Side-chain recognition of a Cx9C protein by a nanobody

The target is the mitochondrial Cx9C motif-containing protein 4 of Agaricomycetes: MPSKPACQAEACDLQSCLNKHAYQPEKCDTVLRQLYECCDKFHTETSGSGESSACPQHSVVQRWLRNHPKGGA

Starting nanobody, numbered sequentially along the chain: QVQLVESGGGSVQAGGSLRLSCAASGSLSDLVTVGWFRQAPGKEREGVAALIIVVSVPYYANSVKGRFTVSLDNAKNTVYLQMNSLKPEDTALYYCAATDLLPSVFGSVRLWEYWGQGTQVTVSA

Modelled complex:
């Protein structure tokens, strides 16, 4: 069978979280971060040449992670 | 920075349709959520619909569910609100807004970083 796009599981987890918390999407912040961390790893491992429908462009992912650091105060 | 400009408002009779556009000057793919809000005279601004861009998950206020559809055209950097089966109570100034957070459209408007200036929708009986 053809392989799934990179980070598809993380995108599905985010979709599931958003559906479960329909009017409180902020409860899904950790799952959103997990997706962007997966996408950052994917882009790094493919040296920016890979594409996945589950992932924003690498520069967007890096900017978001920079603006939302893990373990912020 | 992102600037948002709404268009597509106008006057229509009940049962009619309109499509609102929210054109962005910066890339919407740099953001997480785009939402539509409305404010009728004498009322508080209320959330209508939102789209979580990265996973294309939409959600809607109960009053518009089944009648309104939110969508994104990445090539045009534009978010749309398709409004069908319009009712006089849909009359309002409609705003688009955007943020790189996951805020509820029913929560604080202060969490929405970018706002348009609004487009008027008037639905006559």
């Amino acid at each position: 069978m053809p392989s799934k796009p990179a980070c598809q599981a993380e995108a599905c987890d985010l979709q599931s979280c958003l559906n479960k918390h329909a009017y409180q999407p902020e409860k899904c912040d950790t799952v959103l971060r997990q997706l962007y961390e997966c996408c950052d790893k994917f882009h790094t491992e493919t040296s920016g040449s890979g594409e996945s429908s589950a992932c924003p462009q690498h520069s967007v992912v890096q900017r978001w992670l920079r603006n939302h650091p893990k373990g912020g105060a | 920075q992102v600037q948002l400009v709404e268009s597509g408002g106008g006057s229509v009779q009940a049962g009619g349709s309109l499509r609102l556009s929210c054109a962005a000057s910066g890339s919407l793919s740099d953001l997480v959520t785009v939402g539509w809000f409305r404010q009728a005279p004498g009322k508080e601004r209320e959330g209508v619909a939102a789209l979580i861009i990265v996973v294309s998950v939409p959600y809607y206020a109960n009053s518009v569910k089944g009648r309104f559809t939110v969508s994104l055209d990445n090539a045009k950097n534009t978010v749309y609100l398709q409004m069908n089966s319009l009712k006089p109570e849909d009359t309002a100034l409609y705003y688009c807004a955007a943020t790189d957070l996951l805020p509820s459209v029913f929560g604080s408007v202060r969490l929405w970083e970018y706002w348009g200036q609004g487009t008027q929708v008037t639905v006559s009986a």

All structures and binding effects described here are inferred by computation, not observed in experiments.

1. The first mutant, L101F/L102P, alters neighbors in the nanobody's CDR3. L101 rests against target H68, while L102 lies against target P25, C28 and L32 and forms a main-chain hydrogen bond with target E26. Predicted binding is greatly reduced, and no reliable complex emerges. Proline has no amide hydrogen to donate and restricts the backbone, which may disrupt the pairing with E26, although F101 could also contribute.

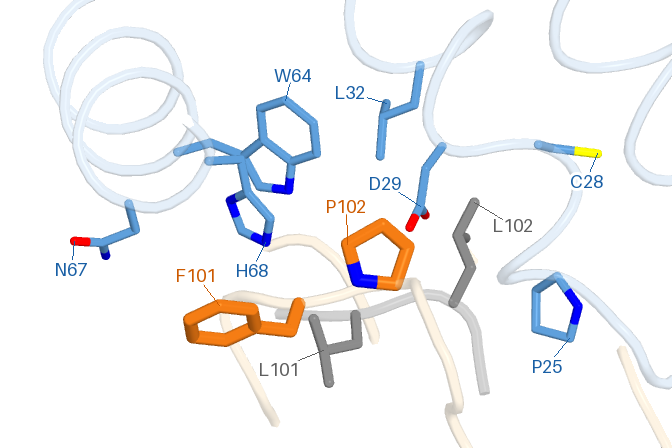
L101F/L102P near target P25, C28, L32 and H68, with old side chains in gray, new ones in orange and target residues in blue. Here and below, any dashes link polar atoms that lie close in one sampled model; some don't hold up in repeat predictions, and the text doesn't count them.

2. L102Y changes only the leucine that meets target P25, C28 and L32. The mutant scores far below the parent sequence, still the starting design, and cannot be placed with confidence. Tyrosine retains the backbone amide, so its large, rigid side chain is the likelier difficulty.

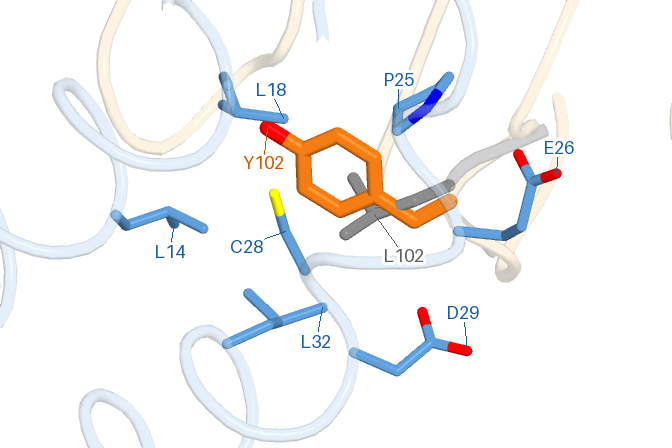
L102Y, laid onto the parent's pose, among target L18, P25, E26, C28 and L32.

3. V55F/D100V spans CDR2 and CDR3. V55 contacts target A11, L14 and Q15, and its backbone hydrogen-bonds to Q15; the backbone of D100 bonds to target W64. The pair is predicted to weaken binding severely, leaving the binding mode uncertain. Phenylalanine may crowd the target helix, or valine may reshape CDR3, but the effects cannot be separated.

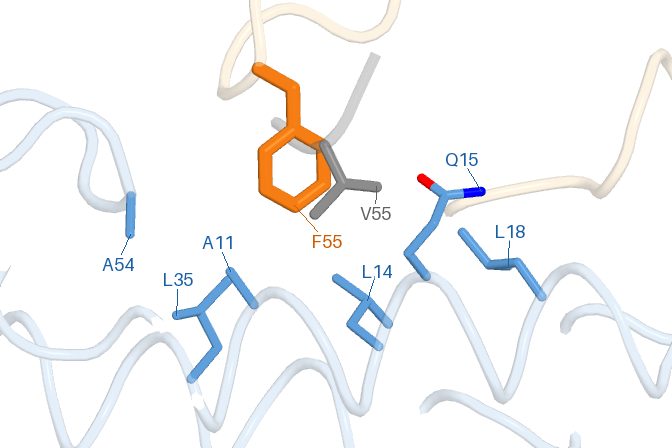
V55F beside target A11, L14, Q15 and L18.

4. L102Y/S104I combines tyrosine at the site lined by target P25, C28 and L32 with replacement of S104, a CDR3 serine that hydrogen-bonds to the backbone of target Y23. This mutant ranks far lower and yields no dependable model. Isoleucine cannot make the serine's side-chain bond, but L102Y alone already produces such a loss, so little is learned about position 104.

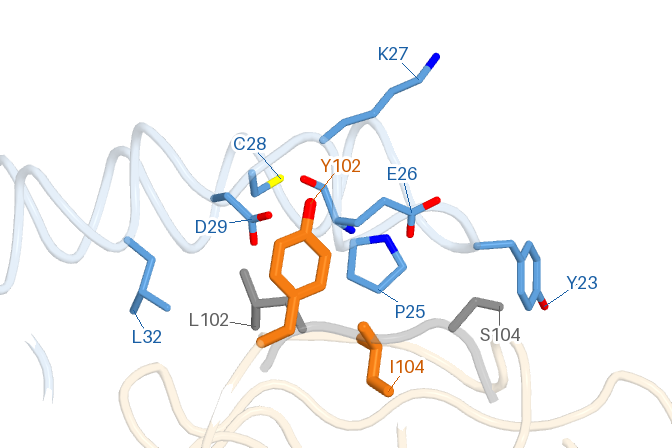
L102Y/S104I, superposed on the parent's pose, near target Y23, P25, E26, C28 and L32.

5. In V57T/V105L, the CDR2 valine touches target Q15 and L18, whereas the CDR3 valine has no persistent partner. Predicted binding is improved, and the mutant becomes the parent sequence. T57 keeps the L18 contact, L105 remains uninvolved, and framework residue N62 now meets target Y23. Threonine preserves valine's branched shape while adding a hydroxyl, which may suit a spot bordered by polar residues, though neither mutation is tested alone.

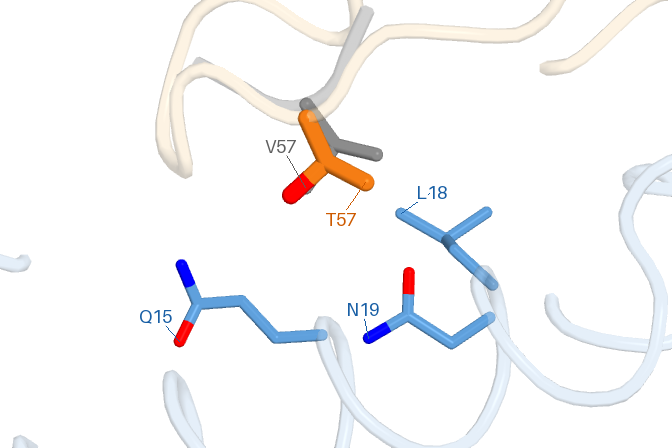
V57T beside target Q15, L18 and N19.

6. I52P replaces a CDR2 isoleucine that leans on target L18. The mutation is predicted to be deleterious. Proline still reaches L18, and contacts appear between nanobody Y59 and target A22 and between nanobody L102 and target L18. These additions do not explain the loss; proline's constraint on the backbone may be responsible.

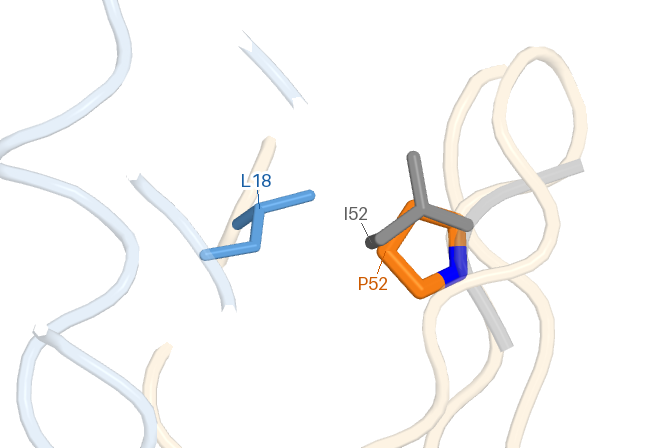
I52P next to target L18.

7. T57S/Y59W alters two CDR2 residues, T57 against target L18 and Y59 against target P25. The mutant scores below the parent sequence. S57 trades L18 for a hydrogen bond to target Q15, while W59 spreads over target L18, A22 and P25 and bonds to the A22 backbone. Nanobody N62 loses target Y23. The new bonds apparently fail to repay the loss of threonine's methyl group or the cost of fitting a larger ring.

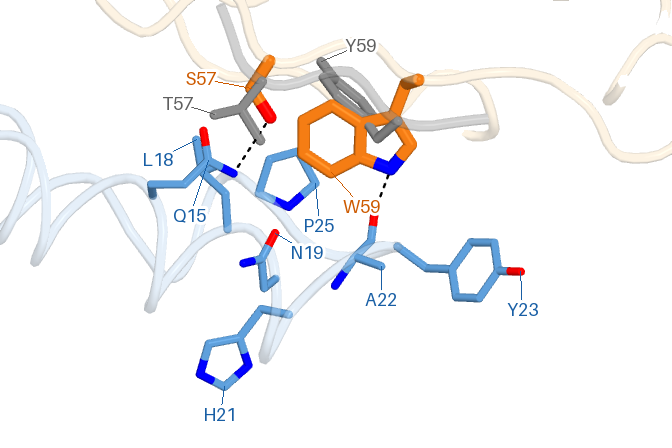
T57S/Y59W with target Q15, L18, A22, Y23 and P25.

8. V54M/T57Q lengthens two CDR2 side chains: V54, which contacts target L35 and P56, and T57, which contacts target L18. The combination is predicted to weaken binding. Both retain their partners, and M54 also reaches target Y36 while Q57 hydrogen-bonds to target Q15 and N19. One possible explanation is that flexible side chains pay more to become ordered than short, branched ones.

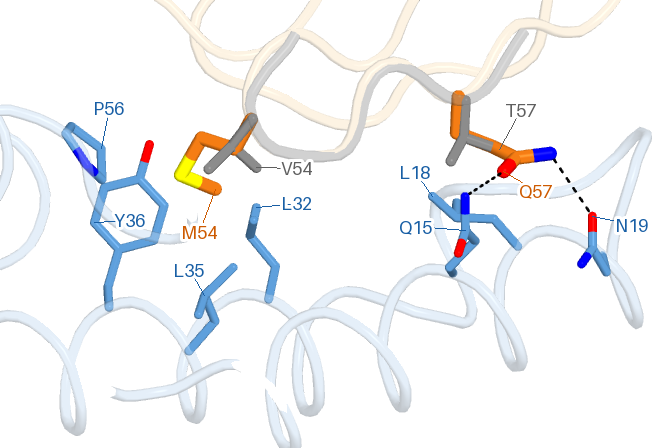
V54M/T57Q with target Q15, L18, N19, L35, Y36 and P56.

9. Y59V/S104N exchanges the tyrosine lying against target P25 and the serine bonded to the backbone of target Y23. Predicted binding is reduced. N104 preserves the hydrogen bond, but V59 only grazes target A22, and nanobody N62 loses its hold on Y23. Removal of the ring from P25 is a plausible cause, since aromatic faces pair well with proline, but N104 may share responsibility.

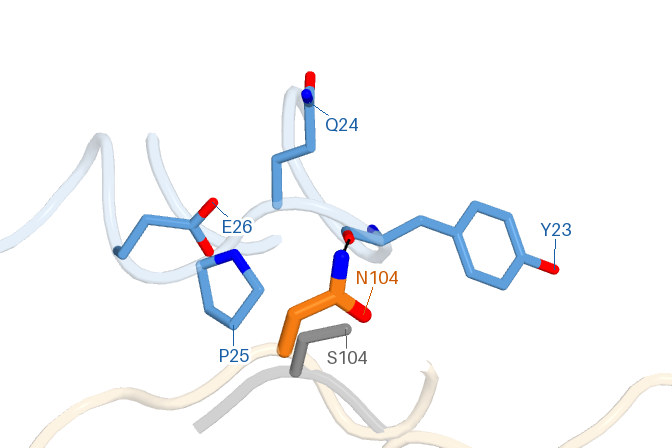
S104N alongside target Y23, Q24, P25 and E26.

10. D30N/L102V neutralizes a CDR1 aspartate and shortens the CDR3 leucine. D30, salt-bridged to target R63 in the starting design, now lies against target V60; L102 contacts target P25, C28 and L32 and pairs with the E26 backbone. The mutant ranks lower. N30 merely brushes V60 and R63, and V102 retains only P25, although nanobody Y59 gains target A22. Valine seems too short for this site, though its effect is not isolated.

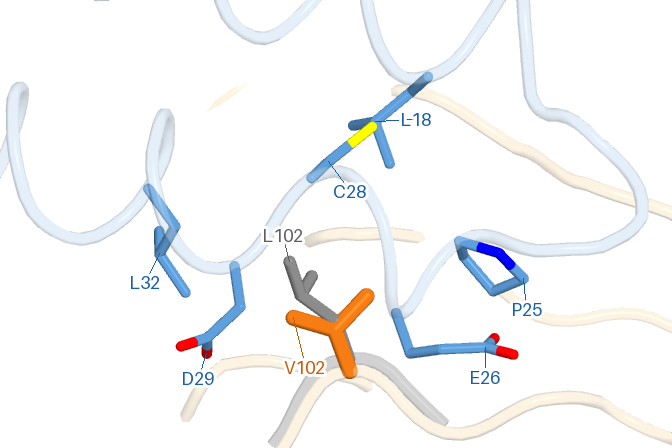
L102V with target P25, E26, C28 and L32.

11. L102F places phenylalanine where leucine meets target P25, C28 and L32. It is predicted to be strongly deleterious, and no trustworthy arrangement is found. Because phenylalanine and tyrosine behave alike, the obstacle is probably the aromatic ring and not the hydroxyl. Hydrophobicity alone appears insufficient here.

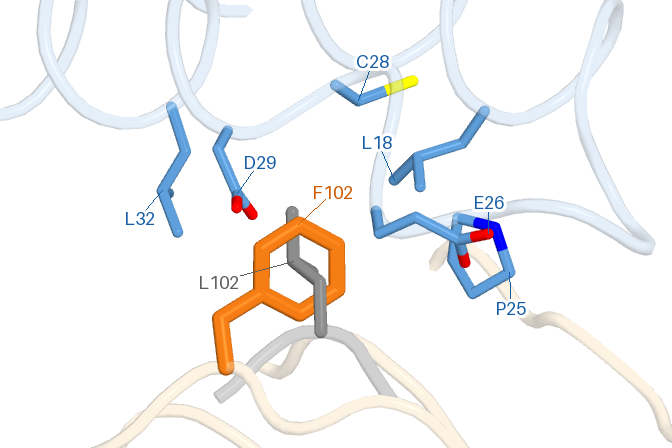
L102F among target L18, P25, C28 and L32.

12. F106S/V109T makes CDR3 more polar at F106, which rests on target Y23, and at V109, which has no lasting target contact. The pair is predicted to be beneficial and is carried into the parent sequence. Neither new residue engages the target consistently, so contacts do not explain the gain. The changes may favor a suitable loop conformation, and the aromatic contact at 106 appears dispensable.

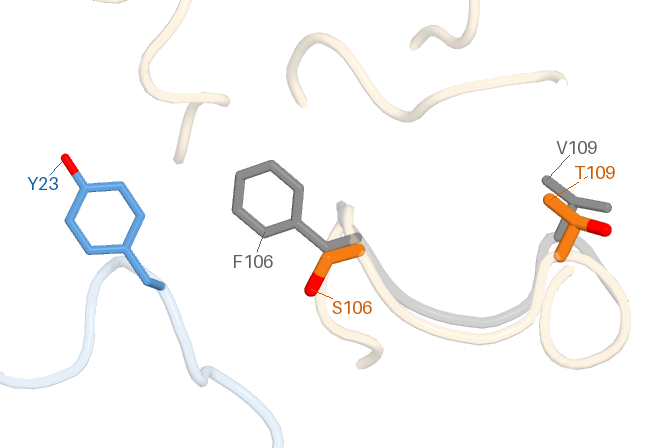
F106S/V109T, with target Y23 shown.

13. L101R introduces a positive charge at a CDR3 position that now only skims target H68. Predicted binding is essentially unchanged, and the parent sequence is kept. Arginine makes fuller contact with H68 to no evident advantage, suggesting a peripheral position that tolerates different chemistries.

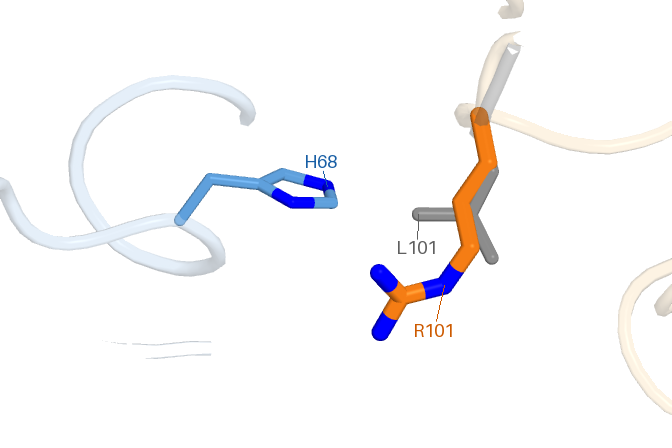
L101R beside target H68.

14. D30A/S104T changes the aspartate against target V60 and a serine now in light contact with target Y23, P25 and E26. The mutations are predicted to be neutral together and are not retained. A30 still meets V60, while T104 remains loosely associated with the same loop and helix residues, plus target Q24. Unless opposing effects cancel, the charge at position 30 contributes little.

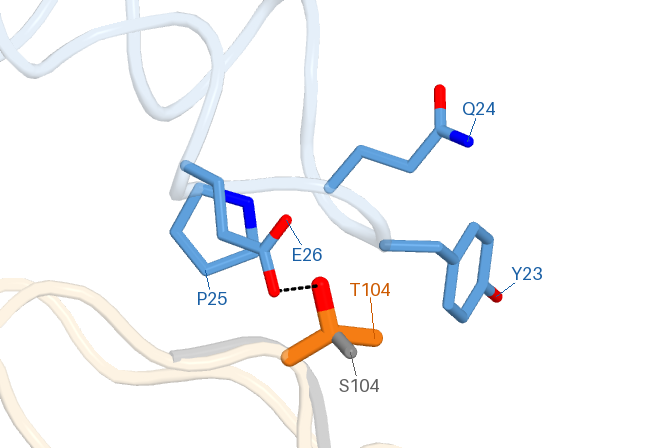
S104T near target Y23, Q24, P25 and E26.

15. L31P/L102P puts proline into CDR1, where L31 glances off target Y36, and into CDR3, where L102 meets target P25, C28 and L32 and the E26 backbone. The mutant scores far below the parent sequence, with no well-defined complex. Both mutants carrying P102 thus fare alike, consistent with a need for backbone pairing, although each includes a second mutation.

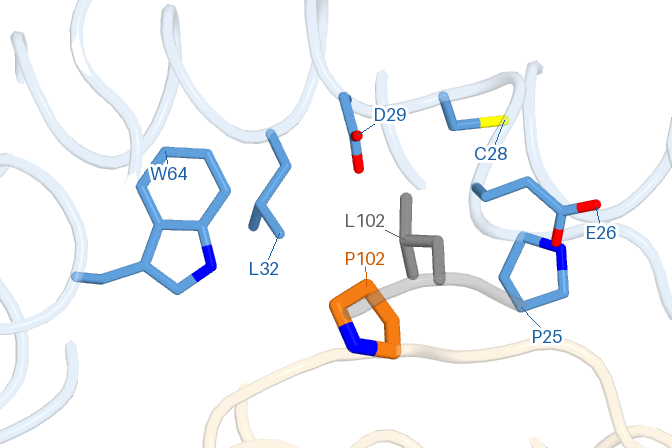
L102P with target P25, E26, C28 and L32.

16. I52V removes one methylene group from the CDR2 residue touching target L18. This is predicted to strengthen binding greatly, and the mutant becomes the parent sequence. V52 maintains the L18 contact, while nanobody T57 gains target Q15 and nanobody Y59 gains target A22. The smaller side chain may let CDR2 settle against the helix without the backbone restriction of proline. The A22 contact alone is no explanation, because I52P also produces it.

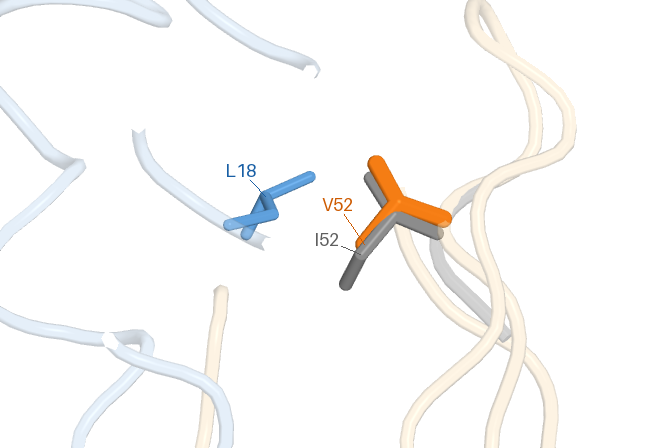
I52V next to target L18.

17. D30F/D100R replaces two aspartates. D30 lies at the fringe of target V60 and R63, while D100 nestles against target W64 and H68 and bonds to W64 through its backbone. Predicted binding is sharply reduced. Neither replacement holds a stable contact, despite gains between nanobody V55 and target Q15 and between nanobody L102 and target L18. A long cation may fit poorly near target R63 and H68, displacing the backbone from W64, though F30 may contribute.

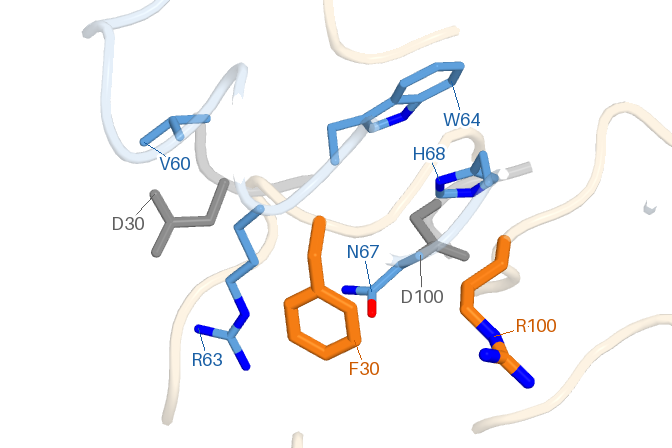
D30F/D100R near target V60, R63, W64 and H68.

18. D30F/Y59F pairs the same CDR1 mutation, at the edge of target V60 and R63, with removal of the hydroxyl from Y59, which covers target A22 and P25. The mutant ranks lower than the parent sequence. F30 meets V60, F59 keeps its partners, and nanobody V54 gains target Y36, but nanobody T57 loses target Q15. A shift in CDR2 may be involved. The milder loss also suggests that D100R accounts for part of the preceding result.

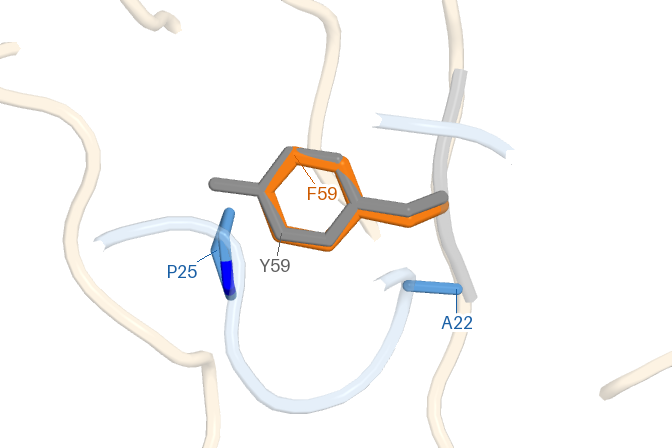
Y59F against target A22 and P25.

19. S29L/V55Q alters a CDR1 serine in faint contact with target P56 and V60, and the CDR2 valine seated on target A11 and L14. The pair is predicted to weaken binding markedly. L29 scarcely reaches V60. Q55 contacts target L14 and L18 and hydrogen-bonds to target Q15 and the A11 backbone. Nanobody S104 gains a backbone bond to target E26, but nanobody Y59 loses target A22. Burying an amide in a largely nonpolar site may cost more than its bonds return, although S29L is not excluded.

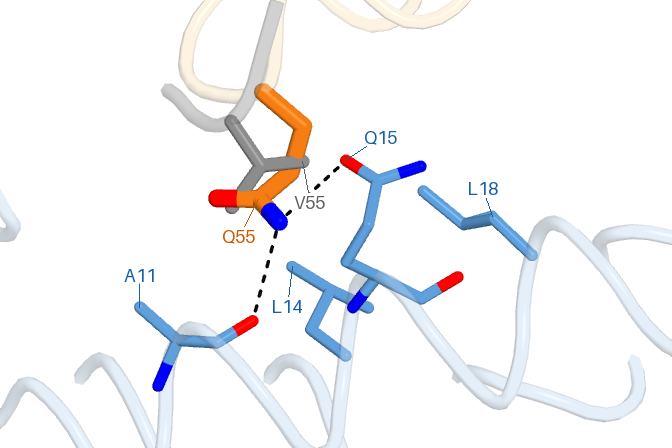
V55Q among target A11, L14, Q15 and L18.

The best design is mutant 16, which carries I52V/V57T/V105L/F106S/V109T. It ranks far above the starting nanobody, and its interface is predicted with confidence.

Final sequence: QVQLVESGGGSVQAGGSLRLSCAASGSLSDLVTVGWFRQAPGKEREGVAALVIVVSTPYYANSVKGRFTVSLDNAKNTVYLQMNSLKPEDTALYYCAATDLLPSLSGSTRLWEYWGQGTQVTVSA

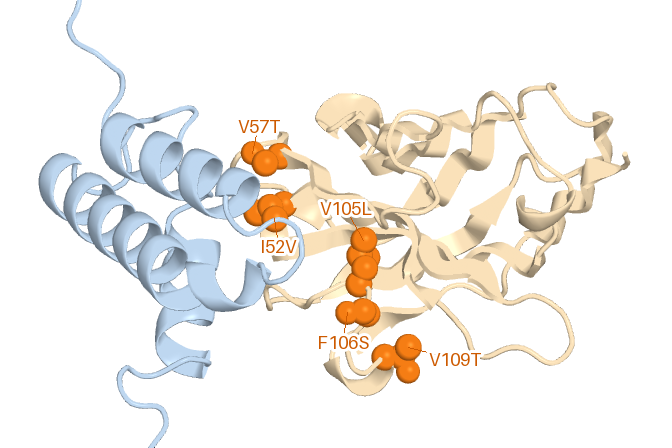
The final complex, with the target in pale blue, the nanobody in pale orange and side chains that differ from the start as orange spheres.

The predictions favor compact aliphatic side chains against this target's helices. In CDR3, leucine is preferred at 102, fitting target P25, C28 and L32 while its backbone pairs with target E26. Aspartate at 100 holds the loop against target W64 and H68, and nanobody V32 adds contact with target L32 and W64.

In CDR2, the favored pattern is short and branched: V52 against target L18, V54 against target L35 and P56, V55 against target A11 and L14, and T57 against target Q15 and L18. Nanobody Y59 covers target A22 and P25, and framework N62 hydrogen-bonds to target Y23. Positions 30, 101 and 104 tolerate some changes, and the polar pair S106 and T109 is favored without steady target contact.

The predictions argue most directly against aromatic residues at 102 and proline at 52. With less certainty, because the evidence comes from double mutants, they disfavor proline or valine at 102, longer side chains at 54, 55 and 57, and replacement of Y59 or D100. Additional contacts and hydrogen bonds repeatedly accompany weaker predicted binding, so close fit appears to matter more here than their number.